How can a small protein cover greasy side chains while also accommodating the charges beside them? This site, on a polyketide cyclase/dehydrase from Pseudomonadota, mixes leucine, valine, methionine and phenylalanine with arginines and acidic residues.

Target: MFNLGNMLNLGSTDPVIGKADTIIRCSSRELFKYIGEDLFQNYPKWSPEVKELAQLTSGPVKLGTVGRQVRVDQGRRSESKFKVSAFEPDVRLTFTGVSEPFRCTYELQEITPEESVKLTFSFELLELLAVMRPVEGLVRAAVKNGAVKTVQNIKQLIETDQVANTPSQ

Starting 65-residue minibinder: MLTDEEKRRIIKRIKKFMKLVRKEGRRTGDYEKAERILKFYEEAIEDILNDKELTPEYFLKFYYK

In silico complex, binder last:
Amino acid sequence: MFNLGNMLNLGSTDPVIGKADTIIRCSSRELFKYIGEDLFQNYPKWSPEVKELAQLTSGPVKLGTVGRQVRVDQGRRSESKFKVSAFEPDVRLTFTGVSEPFRCTYELQEITPEESVKLTFSFELLELLAVMRPVEGLVRAAVKNGAVKTVQNIKQLIETDQVANTPSQ
Amino acid sequence: MLTDEEKRRIIKRIKKFMKLVRKEGRRTGDYEKAERILKFYEEAIEDILNDKELTPEYFLKFYYK
Repeated sequence: MFNLGNMLNLGSTDPVIGKADTIIRCSSRELFKYIGEDLFQNYPKWSPEVKELAQLTSGPVKLGTVGRQVRVDQGRRSESKFKVSAFEPDVRLTFTGVSEPFRCTYELQEITPEESVKLTFSFELLELLAVMRPVEGLVRAAVKNGAVKTVQNIKQLIETDQVANTPSQ
Repeated sequence: MLTDEEKRRIIKRIKKFMKLVRKEGRRTGDYEKAERILKFYEEAIEDILNDKELTPEYFLKFYYK
């Protein structure tokens, strides 16, 4: 049996995690509507790597909603299904891979009520494959960079929409 | 952005791992799986030399059977 697992277990590593946060000038309700309720409309806006996105389950986004995405990351195309595994209005959205061991979490904490929210994004790869071992540091760096871009993109989208939609004076 | 020294160190580590993959392929006779993993490492080396990020989405193909 082909077994790279022994090499993975030598000096074993924890799941790859990338995490970043930012403060966004909005309410938690506004942010959660944008990220959570309108996930299937807005996700490609803050993650331009997403080239196709479809909700496979019917009805409003909720716990158990299933989606399919096609991504192009650094010229490499991938397709995956994900499931909403936490849907806590104004507080938390988590989606996890159906067949792949990844998890994305968006956490919202109002800093100033109705005025500012701390958005924390986390990406976890819940298993390491032996094939990743020699490049694990590069993968962790890429995941961290992606998390930073994610929260910055969402901040820009929310704060730019506020300016664009606000009547002058 | 990686320095040239960082690139050389990482590529050396990848090549060491490729030797282990070749050995495992010979031991098991599973040449198709060994070739697939070696091709992945050749692509990873090329990405490193071209300053491309190795994102986790790149590894998703190893979760399908």

All structures and binding outcomes here are computed predictions, not measurements. Each step mutates the baseline, the best design so far. Mutated residues belong to the binder, and the partners they touch belong to the target.

Problem 1. Evaluate the effect of F17H, I48L and E57G on affinity. Phe17 in helix 1 touches target Met7, Arg133 and Pro134; Ile48 in helix 2 meets Leu138; Glu57 in helix 3 forms a salt bridge with Arg71.

Solution. Predicted affinity decreases sharply, and the baseline stays. Leu48 keeps Leu138, but His17 retains only Pro134 and Gly57 loses the bridge. Reduced packing at position 17 may contribute.

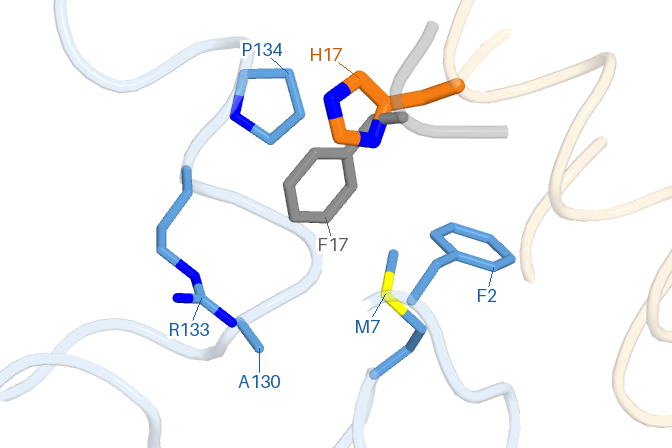
F17H, with the old side chain gray, the new one orange, and target residues including Met7, Arg133 and Pro134 blue. Only one of the repeated predictions is pictured each time, with dashes for its possible hydrogen bonds; the text goes by what most predictions agree on, which may be fewer bonds.

Problem 2. Characterise the effect of I10V and Y41R on binding. Ile10 in helix 1 touches Leu138; Tyr41 in helix 2 lies against Val131 and Pro134, hydrogen-bonding to the Val131 backbone.

Solution. Strongly unfavourable: predicted binding suffers, and both are discarded. The binder cannot be placed reliably, so its new contacts are unknown. A charge may be poorly tolerated on this nonpolar patch.

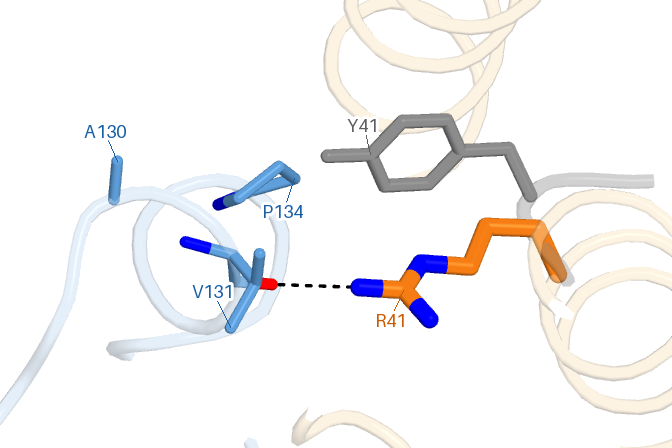
Y41R beside target Ala130, Val131 and Pro134.

Problem 3. Do R13A, E24I and F59L leave affinity intact? In helix 1, Arg13 and Glu24 hydrogen-bond to the backbones of Pro134 and Asn3, respectively; Phe59 in helix 3 touches Met132, Val135 and Val139.

Solution. No, predicted affinity drops, and the baseline stands. Ile24 adds Leu4, but both hydrogen bonds disappear and Leu59 misses Val135, losses that probably outweigh the gain.

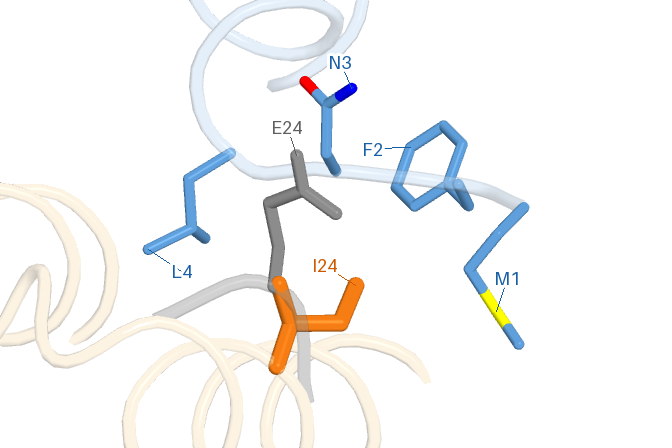
E24I beside target Phe2, Asn3 and Leu4.

Problem 4. Is the F17V, P56W version a better binder than the baseline? Phe17 covers Met7, Arg133 and Pro134; Pro56 in helix 3 meets Phe123 and Val143.

Solution. No, it is predicted to be poorer and is dropped. Trp56 adds Ala142, while Val17 trades Met7 and Arg133 for Leu8. A small branched side chain may replace a broad ring poorly.

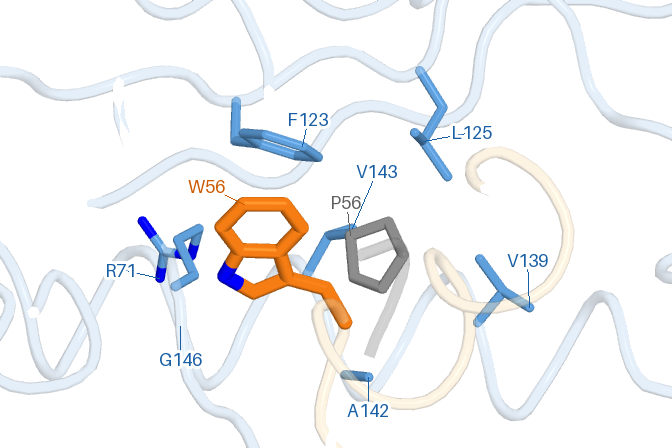
P56W beside target Phe123, Ala142 and Val143.

Problem 5. Evaluate the effect of F17I and E53H on affinity. Phe17 spans Met7, Arg133 and Pro134; loop residue Glu53 touches Gln74 and Ala142 and hydrogen-bonds to Asn145.

Solution. Computed affinity decreases greatly, so neither is kept. Ile17 touches Leu8 and Pro134, as valine did, and His53 keeps only a backbone hydrogen bond to Gln74. Hydrophobicity alone may not suffice at 17, though either mutation could be responsible.

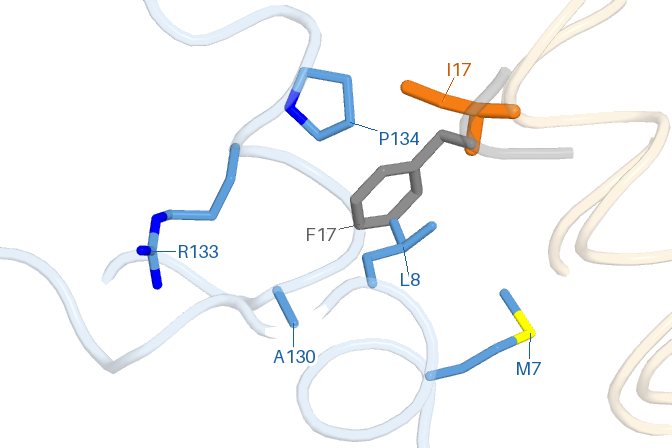
F17I beside target Met7, Leu8 and Pro134.

Problem 6. Characterise the effect of E57D and F62D, both in helix 3. Glu57 pairs with Arg71 but sits near the negative Asp73; Phe62 touches Leu129 and Val131.

Solution. Neutral: predicted binding is essentially unaltered, and the baseline stays. Asp57 keeps the bridge and avoids Asp73, while Asp62 has no lasting contact. Eased repulsion might offset lost packing.

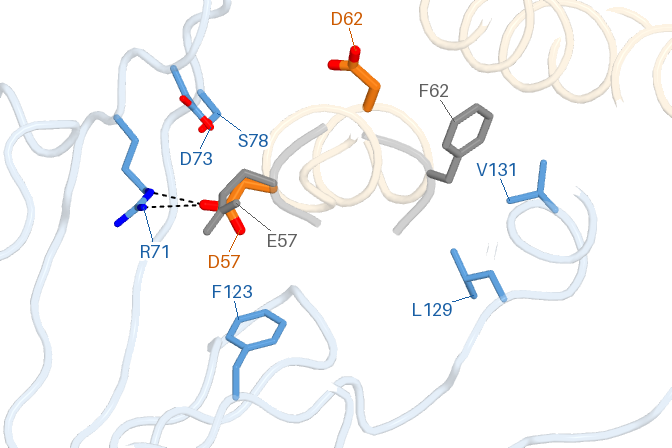
E57D and F62D with target Arg71, Asp73, Leu129 and Val131.

Problem 7. Do K33L, Y58G and K61R leave affinity intact? Lys33 in helix 2 touches Phe2; in helix 3, Tyr58 rests on Arg76 and Lys61 has no regular partner.

Solution. No, predicted affinity actually increases, and all three enter the baseline. Leu33 meets Leu4 and Leu8, Gly58 leaves Arg76, and Arg61 contacts it despite their like charges. Binder Ile37 and Phe40 also gain nonpolar contacts, so better seating of helix 2 is a plausible cause.

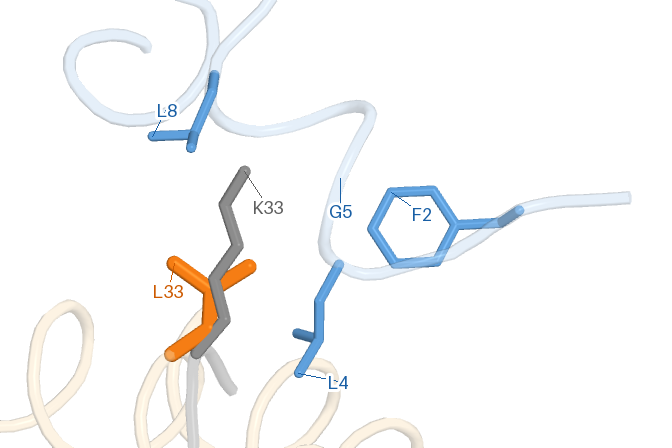
K33L beside target Phe2, Leu4 and Leu8.

Problem 8. Is the F17W, L20D, Y63A version a better binder? Phe17 now touches Arg133 and Pro134, and neighbouring Leu20 touches Phe2. Tyr63, in the terminal loop, contacts Pro101, Leu129 and Met132 and hydrogen-bonds to the Glu127 and Leu129 backbones.

Solution. No, it is predicted to be on par with the baseline, which stays. Trp17 adds Phe2 and Met7, Asp20 keeps Phe2, and Ala63 merely retains contact with Leu129. Gains and losses may cancel.

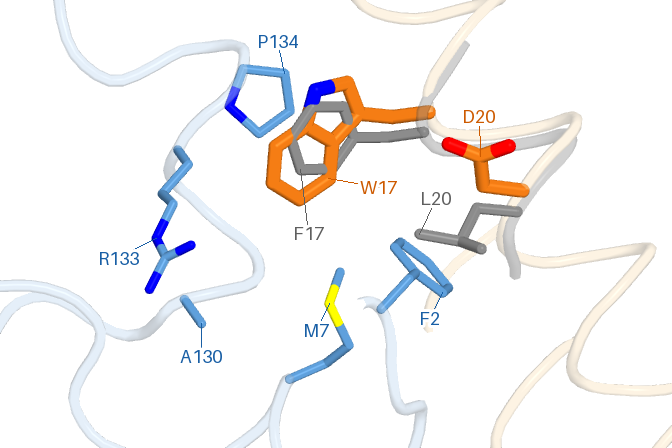
F17W and L20D with target Phe2, Met7, Arg133 and Pro134.

Problem 9. Evaluate the effect of L20R, E53N and E57L on affinity. Leu20 touches Phe2, Glu53 now pairs with Lys149, and Glu57 pairs with Arg71 and touches Phe123.

Solution. Modelled affinity decreases, and none is kept. Arg20 still meets Phe2, Asn53 hydrogen-bonds to target Glu49 and Lys149, and Leu57 adds Phe102. These contacts may not repay the loss of both salt bridges.

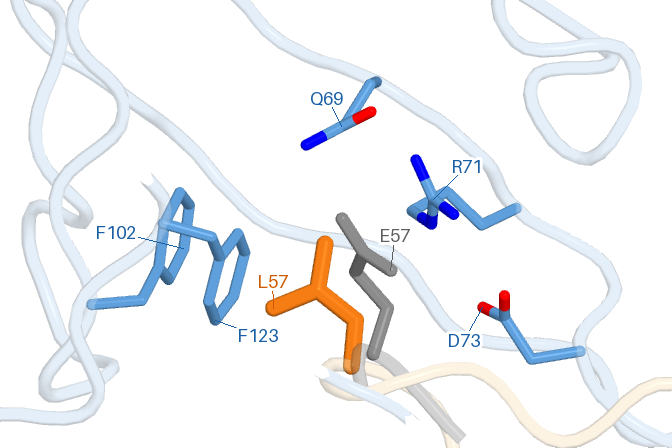
E57L beside target Arg71, Phe102 and Phe123.

Problem 10. Characterise the effect of E53K and R61W on binding. Glu53 forms a salt bridge with Lys149, and Arg61 lies against Arg76.

Solution. Very unfavourable: predicted binding suffers heavily, and the baseline holds. Lys53 only grazes Gln74, and Trp61 finds no stable partner. Reversing the charge near Lys149 probably turns attraction into repulsion.

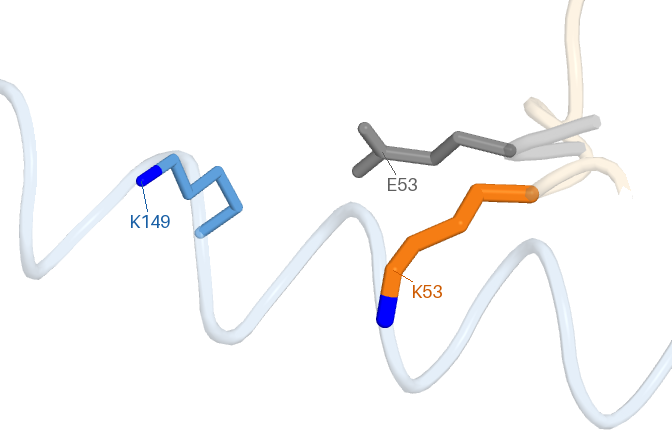
E53K with target Lys149.

Problem 11. Do F17W and P56A leave affinity intact? Phe17 touches Arg133 and Pro134; Pro56 touches Phe123, Ala142 and Val143.

Solution. No, computed affinity actually rises, and both are carried forward. Trp17 extends to Phe2 and Met7, while Ala56 gives up Ala142. The larger ring likely helps by spanning two stretches of the target, a benefit perhaps masked in step 8, although it is not tested alone.

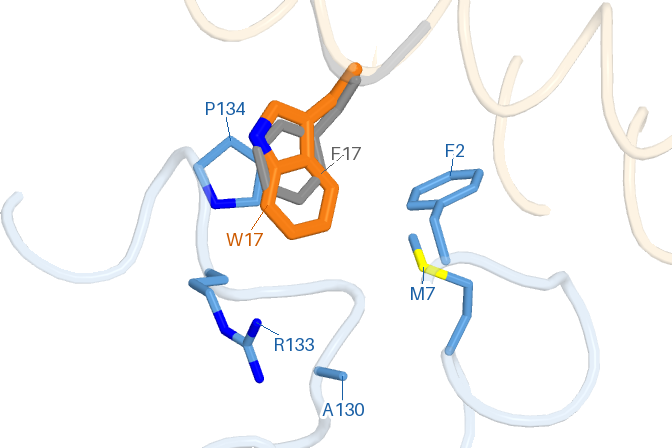
F17W beside target Phe2, Met7, Arg133 and Pro134.

Problem 12. Is the G25Q, F62L version a better binder? Gly25 in helix 1 brushes Leu4; Phe62 now sits among Leu8, Leu129, Val131 and Met132.

Solution. No, it is modelled as poorer and is set aside. Gln25 remains marginal, and Leu62 holds only Val131. The ring seems to matter more than in step 6, when it had fewer partners to lose.

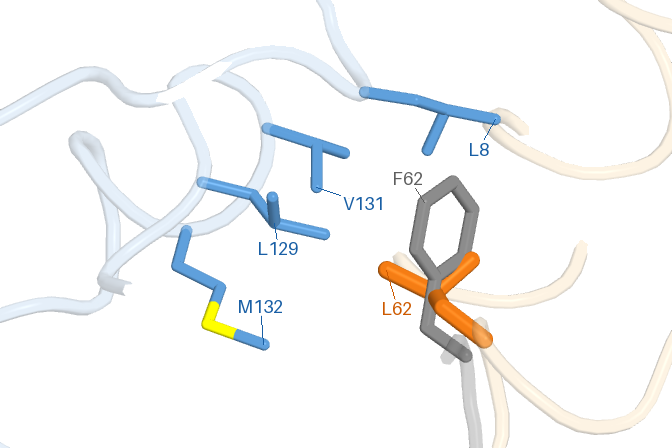
F62L beside target Leu8, Leu129, Val131 and Met132.

Problem 13. Evaluate the effect of I10T, N50E and E57D on affinity. Ile10 touches Leu138, Asn50 in helix 2 has no consistent contact, and Glu57 meets Arg71 and Phe123.

Solution. Predicted affinity decreases steeply, and the baseline remains. Thr10 still touches Leu138, Glu50 stays unengaged, and Asp57 keeps the Arg71 bridge, close to Asp73, but loses Phe123. The contacts do not explain so large a fall, though polar threonine may suit Leu138 poorly.

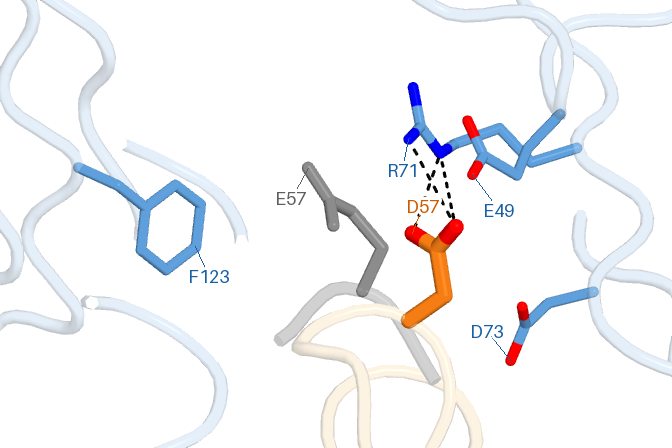
E57D beside target Arg71, Asp73 and Phe123.

Problem 14. Characterise the effect of A44V and E57Y on binding. Ala44 in helix 2 has no steady partner; Glu57 pairs with Arg71, touches Phe123 and lies near Asp73.

Solution. Favourable: predicted binding improves, and both join the baseline. Val44 skims Val135 and Leu138, while Tyr57 lies against Arg71, Phe102 and Phe123. Aromatic packing without repulsion from Asp73 may repay the lost bridge, though Val44 could contribute.

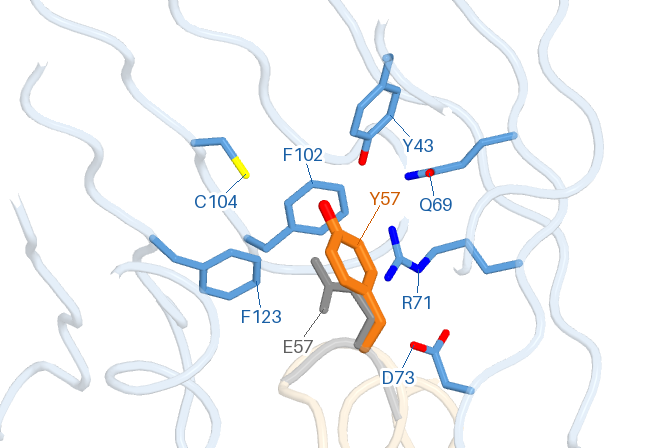
E57Y beside target Arg71, Asp73, Phe102 and Phe123.

Problem 15. Do E24Y, E46W and F62V leave affinity intact? Glu24 touches Phe2, Asn3 and Leu4; Glu46 in helix 2 pairs with Arg76; Phe62 contacts Leu8, Leu129, Val131 and Met132.

Solution. No, expected affinity drops, and all are discarded. Tyr24 keeps only Leu4, Trp46 loses the salt bridge, and Val62 scarcely reaches the nonpolar cluster. Each loss could play a part.

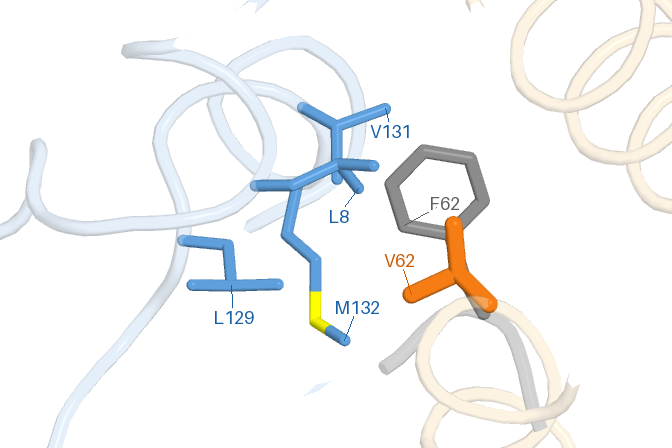
F62V beside target Leu8, Leu129, Val131 and Met132.

Problem 16. Is the Y57D, Y64R version a better binder? Tyr57 contacts Arg71, Phe102 and Phe123; Tyr64 in the terminal loop makes no lasting contact.

Solution. No, the two are predicted to be on par, so the baseline stays. Asp57 exchanges aromatic packing for an Arg71 salt bridge, while Arg64 pairs with Glu100 and hydrogen-bonds to Ser78. The polar gains plausibly balance the lost packing.

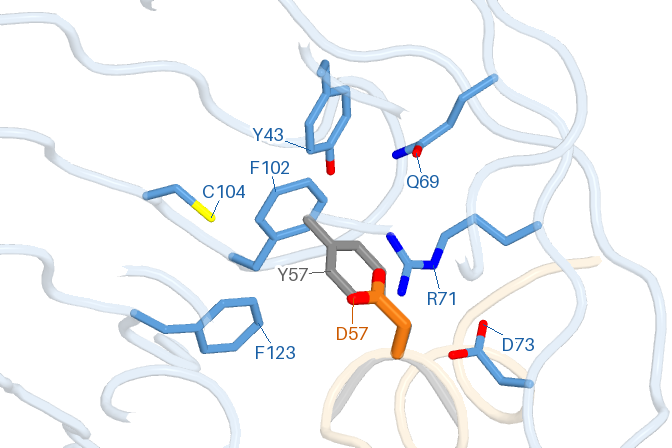
Y57D beside target Arg71, Phe102 and Phe123.

Problem 17. Evaluate the effect of L33K and Y41L on affinity. Leu33 touches Leu4 and Leu8; Tyr41 contacts Met7, Val131 and Pro134 and hydrogen-bonds to the Val131 backbone.

Solution. Computed affinity decreases, and neither is retained. Lys33 keeps only Leu8, and Leu41 makes faint contact without the hydrogen bond. Leucine probably lacks the reach needed at 41, and lysine's charge may suit the target's leucines poorly.

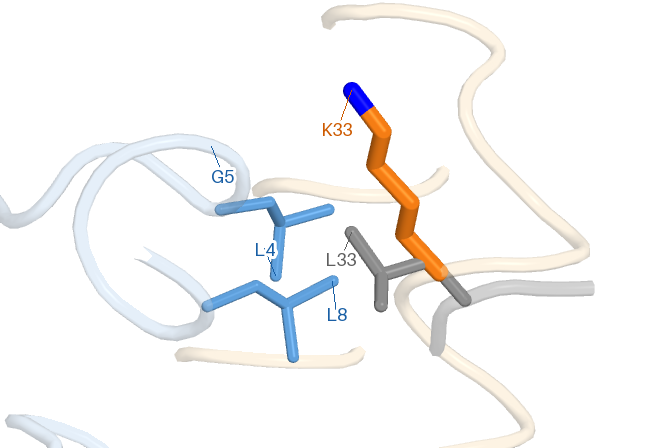
L33K beside target Leu4, Gly5 and Leu8.

Problem 18. Characterise the effect of E24Y and Y63W on binding. Glu24 touches Phe2, Asn3 and Leu4; Tyr63 contacts Pro101 and Met132 and hydrogen-bonds to the Glu127 and Leu129 backbones.

Solution. Unfavourable: predicted binding suffers, and the baseline stands. Tyr24 touches only Leu8, while Trp63 keeps most packing but neither hydrogen bond. Losing the hydroxyl may matter, but so may E24Y, which this step shares with step 15.

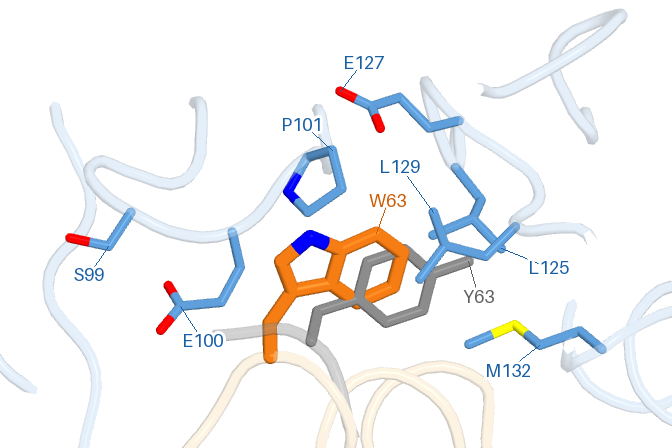
Y63W beside target Pro101, Glu127, Leu129 and Met132.

The best design comes from step 14 and carries F17W, K33L, A44V, P56A, E57Y, Y58G and K61R. It is predicted to bind far better than the start, with a confidently modelled interface.

Final design: MLTDEEKRRIIKRIKKWMKLVRKEGRRTGDYELAERILKFYEEVIEDILNDKELTAYGFLRFYYK

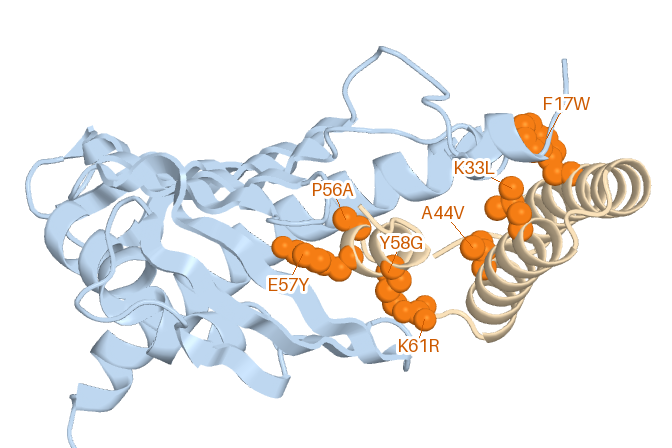
The final complex, with the target pale blue, the binder pale orange, and side chains that differ from the start as orange spheres.

The predictions favour broad nonpolar coverage: binder Trp17 reaching from target Phe2 and Met7 to Pro134, Leu33 against Leu4 and Leu8, Ile10 on Leu138, and Phe62 in the cluster around Val131. They also favour tyrosines at binder positions 41 and 63, which combine packing with hydrogen bonds to the target backbone. Position 57 suits tyrosine against Phe102 and Phe123, although aspartate accompanied by binder Arg64 does about as well. At the charged margins, the favoured design keeps Glu53 facing Lys149, and Glu43, Glu46 and Asp47 facing Arg76.

The predictions disfavour shrinking position 17, trimming a well-surrounded Phe62, and replacing Ile10, Glu24, Tyr41 or Glu53. Because every step combines mutations, these preferences for single positions remain inferences.